User: The target is a DUF2442 domain-containing protein from Nonomuraea.

Target sequence: MDVGVTGYVRPRTLLLRWEDGEFAGLEIRARRASLETFFRFAPILDAGIDVSNPKGREEFLGLALEFGTYLVSWNVQDEDGHGNKTPVPCTPEEFVASDPRFFREVLDQWAEAIAGVPVPLDSRSPGGEPFPEASLPVEPLSPSLAS

Starting antibody Fv, each chain numbered sequentially: VH: QVQLQQSGPGLVKPSGTLSLTCAVSGASISSDVLWSWVRQSPGRGLEWIGGIFGSGSTYYSPSLKSRVTMSVDQPKNQFSLHLTSVTAADTAVYYCARIIRGFHYWGQGTLVTVSS VL: DIQLTQSPSSLSVSVGDRVTITCRASQARKYFVAWYQQKPGKAPKLLLYAEDKLQSGVPSRFSGSGSGTDFTLTISSLQPEDFATYYCQHISGGIFFGGGTKVEIK

Predicted structure:
């Protein structure tokens, strides 16, 4: 039994942040995923689903909505016809309904964050647990995500 | 040290089934890694056939999906490839391999010839 | 599907030459690229992963670079043991290999 009351808790989420380009200022907190989970979404990452037919479109939508459940929070806002800014709920439905370029950009950034940080298998912890990623940030949500 | 050891017949008749097994030592088949099969022929180069996780979840190349199955035998720490309805075009060297951030661990390779 | 175009398909070079091999993906992606060396009768050997990260035990004369659609493997000073075929590989939702580049002695 551990002697201390608390220990280091491995982060369950990561922060995707766009500092420049078309999406500068965008921040999204997403759940971490296993390699197996990354490969579950492979068909929507490389356009491996034939969306020219209804069955393919249904399959794509199902995977896209499932991926959307990995998005925890974001700072996306809409502007109404009076200039008022309101938060867009971070939901799978809102994500899937988004602009196709936004949809693709979020997918790509998440995939890079999951697959682009190498975790050497030979350095795994005793007992078979995945080695914690050394560069994974645990960051609070920015004030803009709260509004 | 992770090692991948292949076994299975090197000659298969046309329209038959190609079956290969890869035994894993130095790592658990249940690790969060994709256990894969890759083949190579002079006319086609390297081609990923598909892969399987220890959970049983499979991912197959679209061009081969209709003819491929894979399985995991957790007690034996092994995974297997079955490719049905083979033709001469399936003649190749077959490798098992493990992907983490690239294919670092490969089996020794098995030349499978499809011939009457 | 992502298509990978490797160029050139072959090179005739001398020991000591700087060798550059390119790999172009059909779509811009932010996923990692890997490079492999293969000698006759042997399985491919991983050289580089995540575009520019050197696998343990690979000599420092090998380097990688690239982003978006364009990726490069460089051998700064070719050694006799470097005559081989080289492959790029991209992971983006499937696993895709380039067609290979055979590096031969001039």
């Amino acid at each position: 039994m551990d002697v201390g009351v608390t220990g280091y808790v491995r982060p369950r989420t990561l922060l995707l942040r766009w500092e420049d380009g078309e999406f500068a200022g965008l921040e999204i907190r997403a759940r971490r995923a296993s390699l197996e989970t990354f490969f579950r979404f492979a068909p929507i990452l490389d356009a491996g689903i034939d969306v020219s037919n209804p069955k393919g479109r249904e399959e794509f939508l199902g995977l896209a909505l499932e991926f959307g459940t990995y998005l925890v929070s974001w700072n996306v806002q809409d502007e109404d016809g009076h200039g008022n800014k309101t938060p867009v709920p971070c939901t799978p439905e809102e994500f899937v309904a988004s602009d196709p370029r936004f949809f693709r950009e979020v997918l790509d950034q998440w995939a890079e964050a999951i697959a682009g940080v190498p975790v050497p298998l030979d350095s795994r912890s005793p007992g078979g647990e995945p080695f914690p990623e050394a560069s994974l940030p645990v960051e609070p949500l920015s004030p803009s995500l709260a509004s | 040290q992770v090692q991948l050891q292949q076994s299975g017949p090197g000659l298969v008749k046309p329209s038959g089934t190609l079956s290969l097994t890869c035994a894993v030592s130095g790592a658990s088949i249940s690790s969060d890694v994709l256990w894969s099969w890759v083949r190579q022929s002079p006319g086609r180069g390297l081609e990923w056939i598909g892969g399987i996780f220890g959970s049983g979840s499979t991912y197959y190349s679209p061009s081969l999906k209709s003819r491929v199955t894979m399985s995991v035998d957790q007690p034996k720490n092994q995974f297997s490839l079955h490719l049905t309805s083979v033709t001469a075009a399936d003649t190749a060297v077959y490798y098992c391999a493990r992907i983490i951030r690239g294919f670092h661990y490969w089996g020794q390779g098995t030349l499978v010839t499809v011939s009457s | 599907d992502i298509q990978l175009t490797q160029s050139p398909s072959s090179l005739s070079v001398s020991v000591g030459d700087r060798v550059t091999i390119t790999c172009r993906a059909s779509q811009a992606r932010k996923y990692f690229v890997a490079w492999y060396q293969q000698k006759p009768g042997k399985a491919p050997k991983l050289l580089l992963y995540a575009e520019d990260k050197l696998q343990s035990g690979v000599p420092s004369r090998f380097s990688g670079s690239g982003s978006g659609t364009d990726f490069t493997l460089t051998i700064s000073s070719l050694q006799p043991e470097d005559f081989a075929t080289y492959y790029c590989q991209h992971i983006s939702g499937g696993i895709f290999f380039g067609g290979g580049t055979k590096v031969e002695i001039k």

All structures and outcomes here are model-based predictions, untested by experiment.

The first candidate swaps heavy-chain Phe53 to Asp and light-chain Phe32 to Met. What happens?

Model: The starting design has no reliable placement on the target, so neither phenylalanine has known partners. The candidate ranks lower and is equally hard to place.

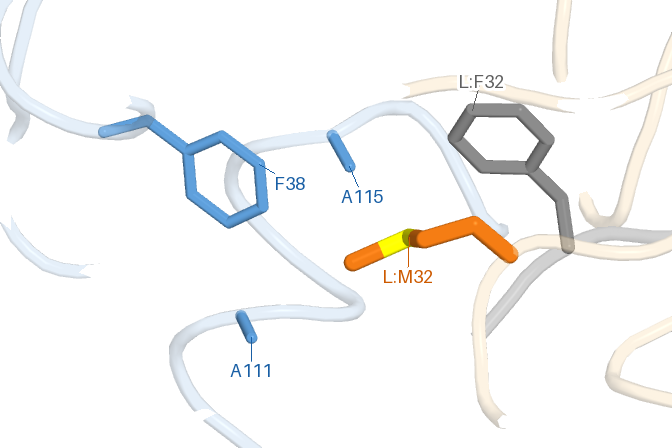
Light-chain Phe32 to Met with target Phe38, Ala111 and Ala115; old side chains are gray, new ones orange and target residues blue. These views use one predicted model apiece and draw its polar contacts as dashes; the text counts only contacts that most of the models share.

User: What about heavy-chain Asp32 to Gly and Arg101 to Phe, with light-chain Lys30 to Pro?

Model: Predicted binding is reduced. Three charges go, but without a dependable pose, contacts cannot explain the result.

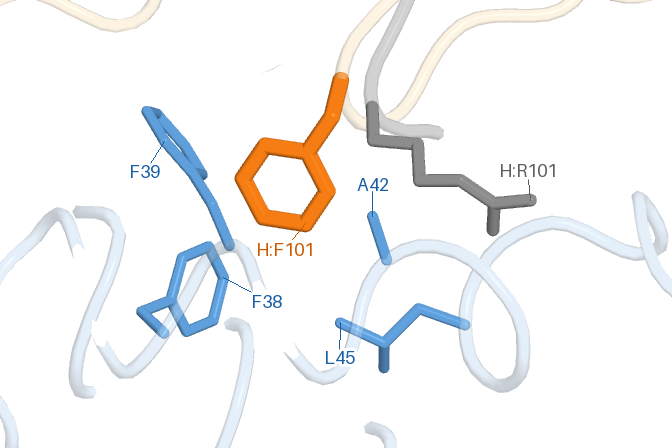
Heavy-chain Arg101 to Phe with target Phe38, Phe39, Ala42 and Leu45, the old binder overlaid on the new pose.

User: And heavy-chain Tyr59 to Val and Ile100 to Thr, plus light-chain Phe32 to Asp?

Model: This is expected to be a weaker binder than the start. The loops lose hydrophobic surface, though the docking remains uncertain.

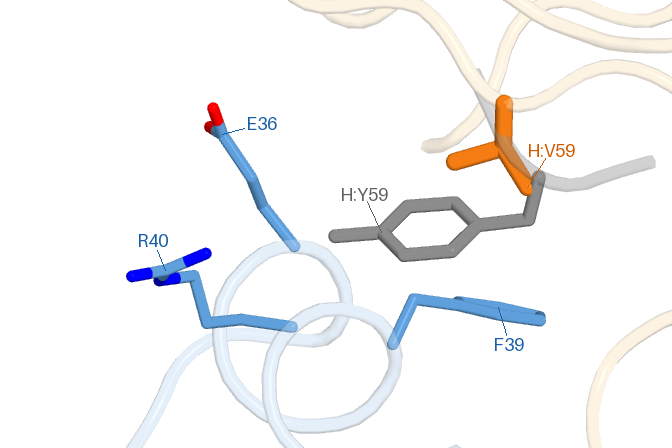
Heavy-chain Tyr59 to Val with target Glu36, Phe39 and Arg40.

User: Suppose heavy-chain Asp32 to Gly and Arg101 to Phe come with light-chain Lys30 to Ile?

Model: That also ranks below the start. Neither proline nor isoleucine in the light chain gives this heavy-chain pair a settled pose.

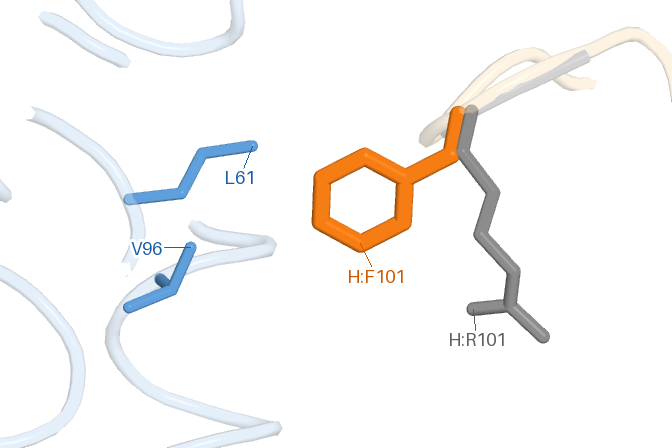
Heavy-chain Arg101 to Phe with target Leu61 and Val96, the old binder overlaid on the new pose.

User: How do heavy-chain Leu34 to Phe and Ser57 to Arg fare?

Model: These bulkier residues are expected to reduce affinity. The placement is again too doubtful to show why.

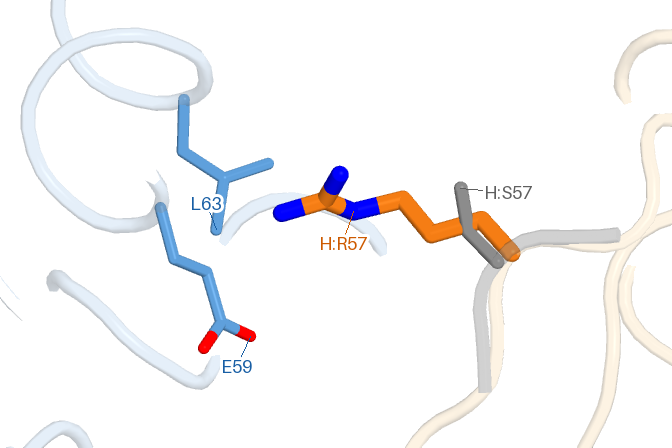
Heavy-chain Ser57 to Arg with target Glu59 and Leu63, the old binder overlaid on the new pose.

User: What about heavy-chain Tyr105 to Leu, in CDR-H3?

Model: Predicted binding is essentially unchanged, with no trustworthy pose for either residue. The start remains the running best.

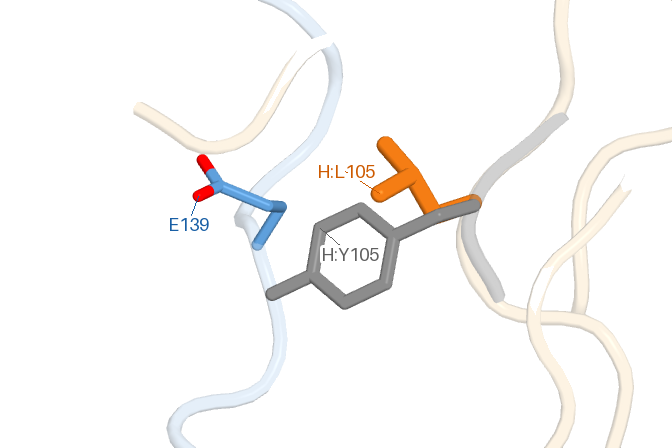
Heavy-chain Tyr105 to Leu with target Glu139, the old binder overlaid on the new pose.

User: And light-chain Gly93 to Ser, in CDR-L3?

Model: The glycine has no assignable contacts. Serine ranks higher, making this the running best, and a credible pose appears. Light-chain Ser93 rests against target Ala42, and its backbone hydrogen-bonds to target Asp46. Being less flexible than glycine, serine may steady the loop for that bond.

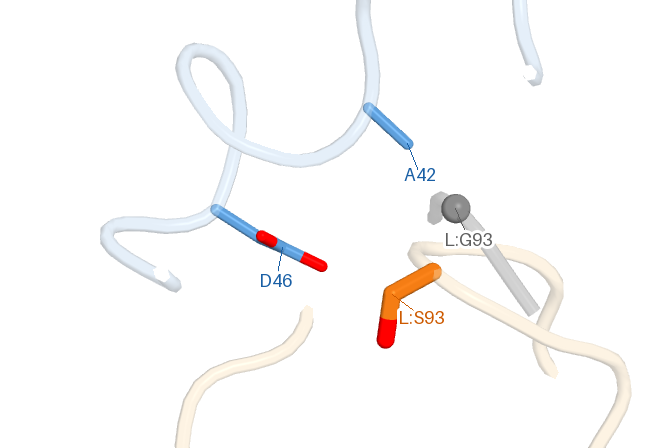
Light-chain Gly93 to Ser with target Ala42 and Asp46, the old binder overlaid on the new pose.

User: Next come heavy-chain Ile100 to Phe, Arg101 to Phe and His104 to Glu, all in CDR-H3.

Model: Ile100 lies against target Val119, Arg101 only grazes target Val117 and Leu121, and His104 has no stable partner. Predicted binding is improved, and all three carry forward.

In a shifted pose, heavy-chain Phe100 meets target Leu35, Val119 and Phe131, while Phe101 meets target Leu35, Ile114 and Ala115. Glu104 makes no lasting contact. Heavy-chain Asp32 gains contact with target Ser34 and a hydrogen bond to the Leu35 backbone, while light-chain Ser92 stops packing against target Asp46. The rings probably suit this hydrophobic patch, though no swap is isolated, and Phe101 also appears in two lower-ranked candidates.

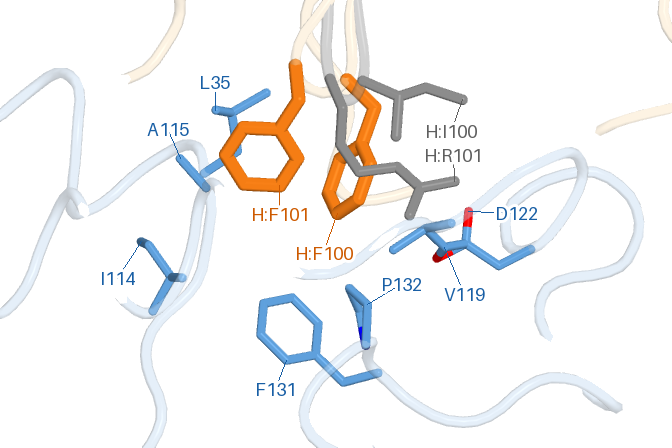
Heavy-chain Ile100 to Phe and Arg101 to Phe with target Leu35, Ile114, Ala115, Val119 and Phe131.

User: What does heavy-chain Ser55 to Asp do in CDR-H2?

Model: Ser55 hydrogen-bonds to target Glu36. The swap is expected to reduce affinity sharply, and the pose becomes unreliable. Aspartate likely replaces a hydrogen-bond donor with a charge that repels the glutamate.

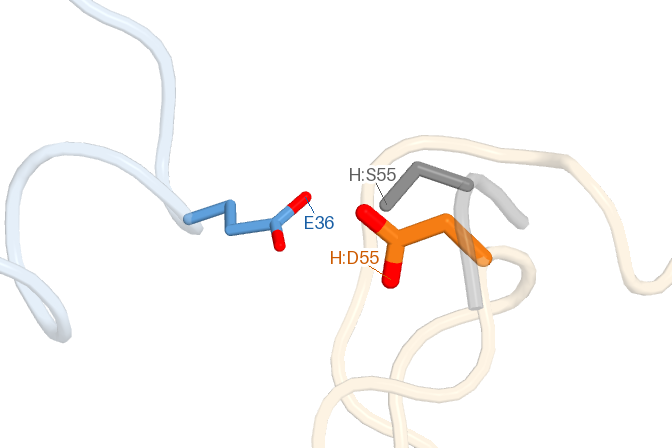
Heavy-chain Ser55 to Asp with target Glu36.

User: And heavy-chain Ala27 to Ser, in CDR-H1?

Model: Ala27 has no consistent target contact. The candidate ranks about level, so alanine stays. Serine finds no partner either, and a new salt bridge from light-chain Lys30 to target Glu112 brings no clear benefit.

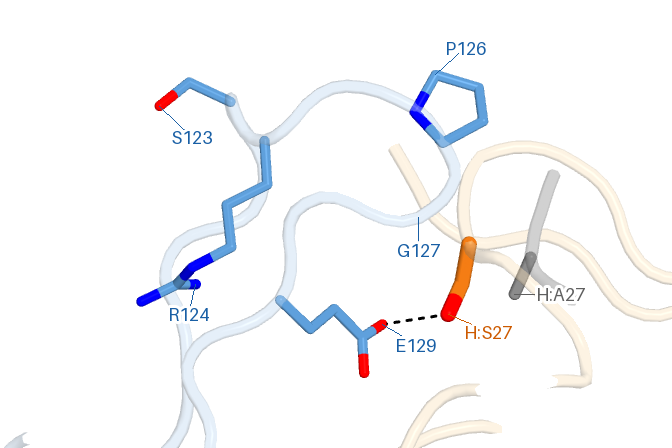
Heavy-chain Ala27 to Ser with target Ser123, Arg124, Pro126, Gly127 and Glu129.

User: What about heavy-chain Ser57 to Arg and Tyr59 to Arg?

Model: Ser57 hydrogen-bonds to target Glu36, and Tyr59 leans on target Phe39. This is expected to be a much weaker binder, and it cannot be placed reliably. Although arginine can pair with glutamate, two long cations may crowd this spot near target Arg40, and an aromatic contact is sacrificed.

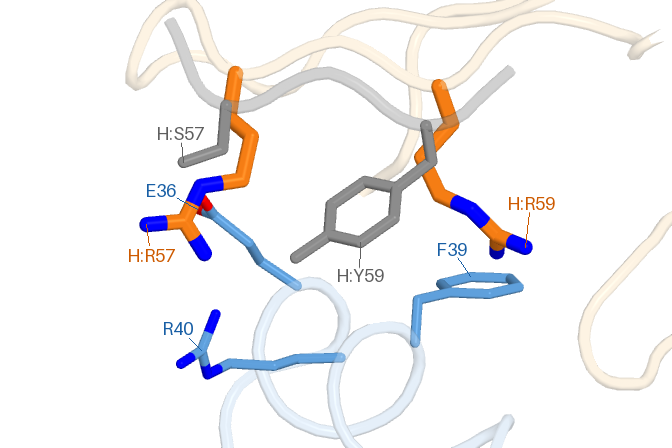
Heavy-chain Ser57 to Arg and Tyr59 to Arg with target Glu36, Phe39 and Arg40.

User: Take heavy-chain Ser55 to Ala, with light-chain Arg29 to Phe and Tyr31 to Arg.

Model: Besides Ser55's bond to target Glu36, this involves two CDR-L1 contacts. Arg29 forms a salt bridge with target Asp108 and bonds to the Leu45 backbone, though it sits near the like-charged Arg104. Tyr31 bonds to target Asp108 and touches Ala111 and Glu112.

The candidate ranks lower. Light-chain Arg31 pairs with target Glu112, but heavy-chain Ala55 and light-chain Phe29 hold on to nothing. The pose moves, adding some light-chain packing while heavy-chain Asp32 leaves target Ser34 and Leu35, and heavy-chain Phe53 leaves target Phe39. The lost polar anchors probably outweigh the gains.

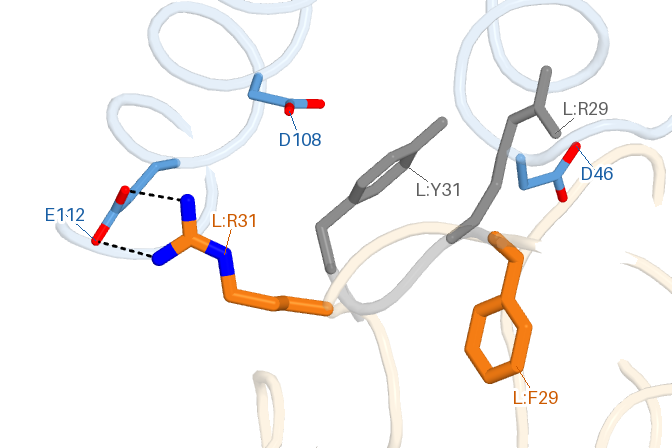
Light-chain Tyr31 to Arg and Arg29 to Phe with target Asp46, Asp108 and Glu112, the old binder overlaid on the new pose.

User: How about heavy-chain Gly102 to His, with light-chain Phe32 to Leu and Ile91 to Phe?

Model: Gly102 has no regular partner, Phe32 contacts target Phe38, Ile114 and Ala115, and Ile91 contacts target Phe39. The trio is expected to enhance affinity and joins the running best.

The binder repositions, with light-chain Leu32 against target Ala111 and Glu112, and light-chain Phe91 against target Phe38 and Phe39. Heavy-chain His102 stays unengaged, but Phe101 now reaches target Phe38 and Ala111. Light-chain Arg29 moves clear of target Arg104, though Ser93 loses target Ala42. The smaller leucine may make room for both rings around Phe38, but the swaps cannot be credited separately.

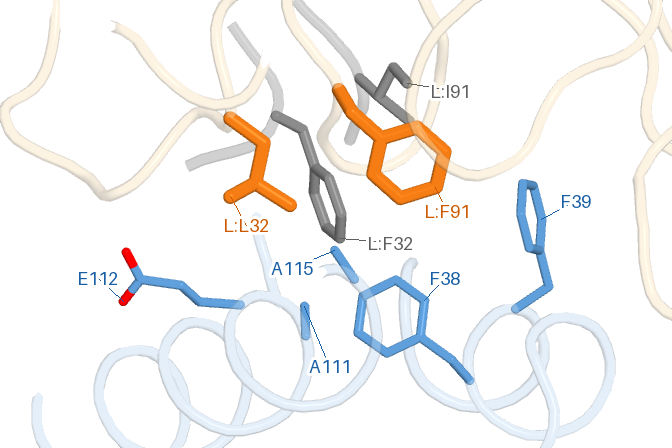
Light-chain Phe32 to Leu and Ile91 to Phe with target Phe38, Phe39, Ala111, Glu112 and Ala115, the old binder overlaid on the new pose.

User: And heavy-chain Ser57 to Phe and Phe100 to Arg, plus light-chain Lys30 to His?

Model: Ser57 bonds to target Glu36, and Phe100 now covers target Leu35, Ile114 and Ala115. Lys30 lies along target Asp108, Gln109 and Glu112, hydrogen-bonding to the glutamine and forming a salt bridge with the glutamate.

Predicted binding is reduced. Heavy-chain Phe57 touches target Glu36, Phe39 and Arg40 without the hydrogen bond, and Arg100 touches target Leu35 and Val119. Light-chain His30 retains only target Glu112, through packing and a hydrogen bond. As the pose shifts, heavy-chain Phe101 and light-chain Leu32 both lose target Ala111. Plausible costs are a charge on the hydrophobic patch and the missing salt bridge.

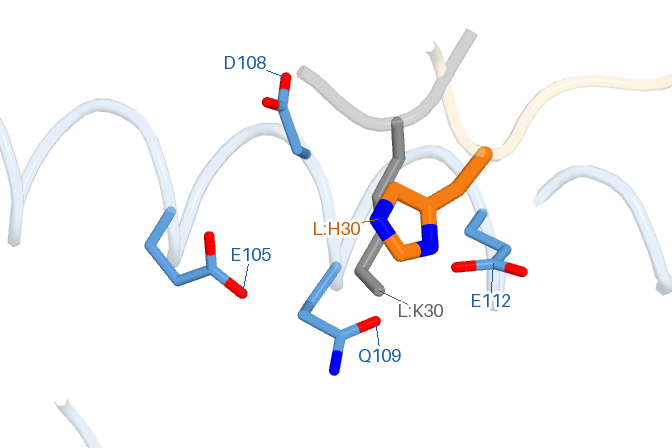
Light-chain Lys30 to His with target Glu105, Asp108, Gln109 and Glu112.

User: What follows from heavy-chain Leu34 to Tyr and Phe53 to Ile, with light-chain Ser93 to Leu?

Model: Leu34 sits against target Phe39, Phe53 spans target Leu35, Glu36 and Phe39, and Ser93 bonds to target Asp46. The candidate ranks far lower, with no convincing pose. The heavy-chain swaps may spoil the fit around Phe39, and leucine offers the aspartate no hydroxyl; any could be responsible.

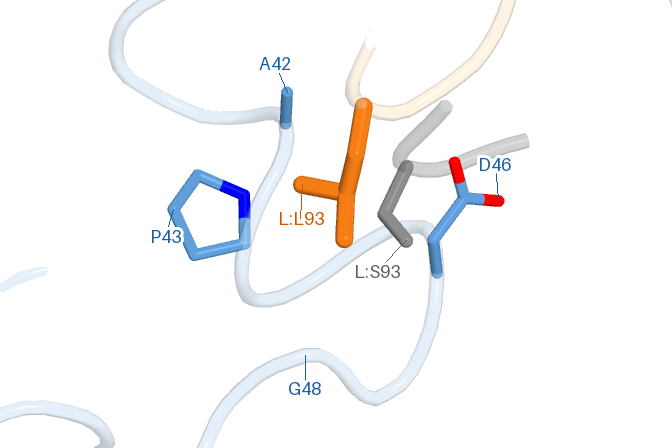
Light-chain Ser93 to Leu with target Ala42, Pro43, Asp46 and Gly48.

User: What about heavy-chain Phe103 to Pro and light-chain Val33 to Leu?

Model: Neither residue touches the target consistently. The pair is expected to make a stronger binder and is kept. The replacements make no stable contact either, but light-chain Phe91 trades target Phe39 for Ala111, Ser92 gains target Leu45, and Lys30 loses target Asp108. The effect is presumably indirect, perhaps through loop shape.

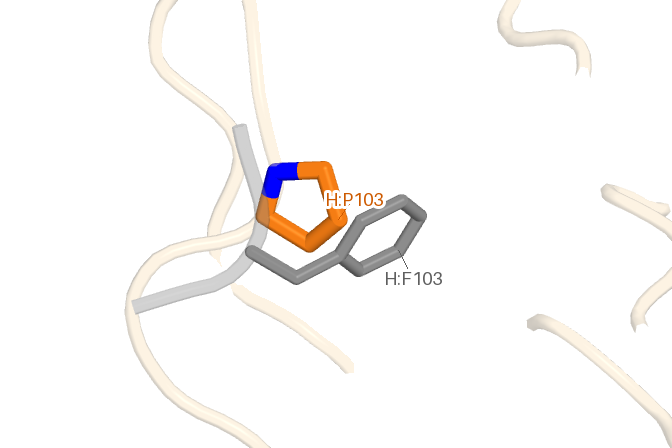
Close-up of heavy-chain Phe103 to Pro, with no target residue near enough to draw.

User: And light-chain Asp52 to Asn, in CDR-L2?

Model: Asp52 has no persistent partner, and predicted binding is about the same, so it stays. Asparagine likewise makes no contact, which suggests this charge matters little.

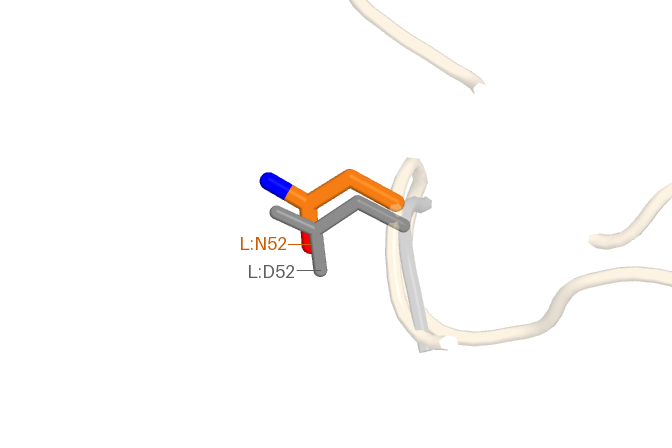
Close-up of light-chain Asp52 to Asn, with no target residue near enough to draw.

User: Which design is best overall, and what does this target want?

Model: The best carries heavy-chain Phe100, Phe101, His102, Pro103 and Glu104, with light-chain Leu32, Leu33, Phe91 and Ser93. It ranks far above the start, with a confidently predicted interface.

Final sequence: VH: QVQLQQSGPGLVKPSGTLSLTCAVSGASISSDVLWSWVRQSPGRGLEWIGGIFGSGSTYYSPSLKSRVTMSVDQPKNQFSLHLTSVTAADTAVYYCARIFFHPEYWGQGTLVTVSS VL: DIQLTQSPSSLSVSVGDRVTITCRASQARKYLLAWYQQKPGKAPKLLLYAEDKLQSGVPSRFSGSGSGTDFTLTISSLQPEDFATYYCQHFSSGIFFGGGTKVEIK

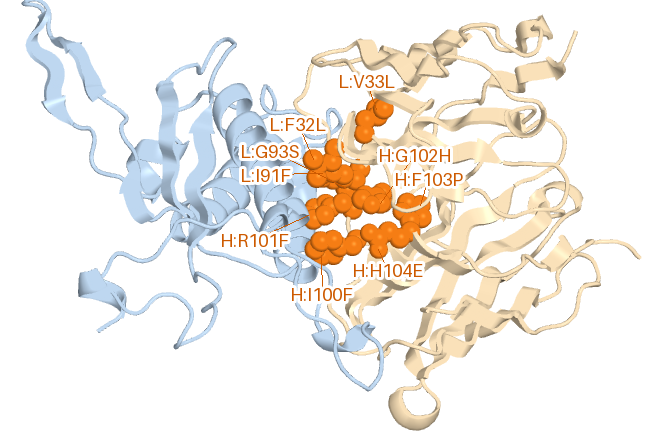
The final complex, with the target pale blue, the binder pale orange and side chains that differ from the start as orange spheres.

The predictions favor a hydrophobic center. Heavy-chain Phe100 and Phe101, with light-chain Leu32 and Phe91, cover target Leu35, Phe38, Ala111, Ile114 and Ala115. Heavy-chain Leu34, Phe53 and Tyr59 gather around target Phe39.

Around that center they favor matched polar groups: small hydroxyls at heavy-chain Ser55 and Ser57 for target Glu36, and at light-chain Ser92 and Ser93 for target Asp46. Heavy-chain Asp32 bonds to the backbone of target Leu35 and Glu36, while the positive light-chain Arg29 and Lys30 pair with target Asp108 and Glu112.

The clearest thing to avoid is an acid at heavy-chain position 55. On evidence from combined swaps only, the predictions also disfavor bulky replacements for the bonding serines, charges in place of the contacting aromatics, and loss of the CDR-L1 salt bridges.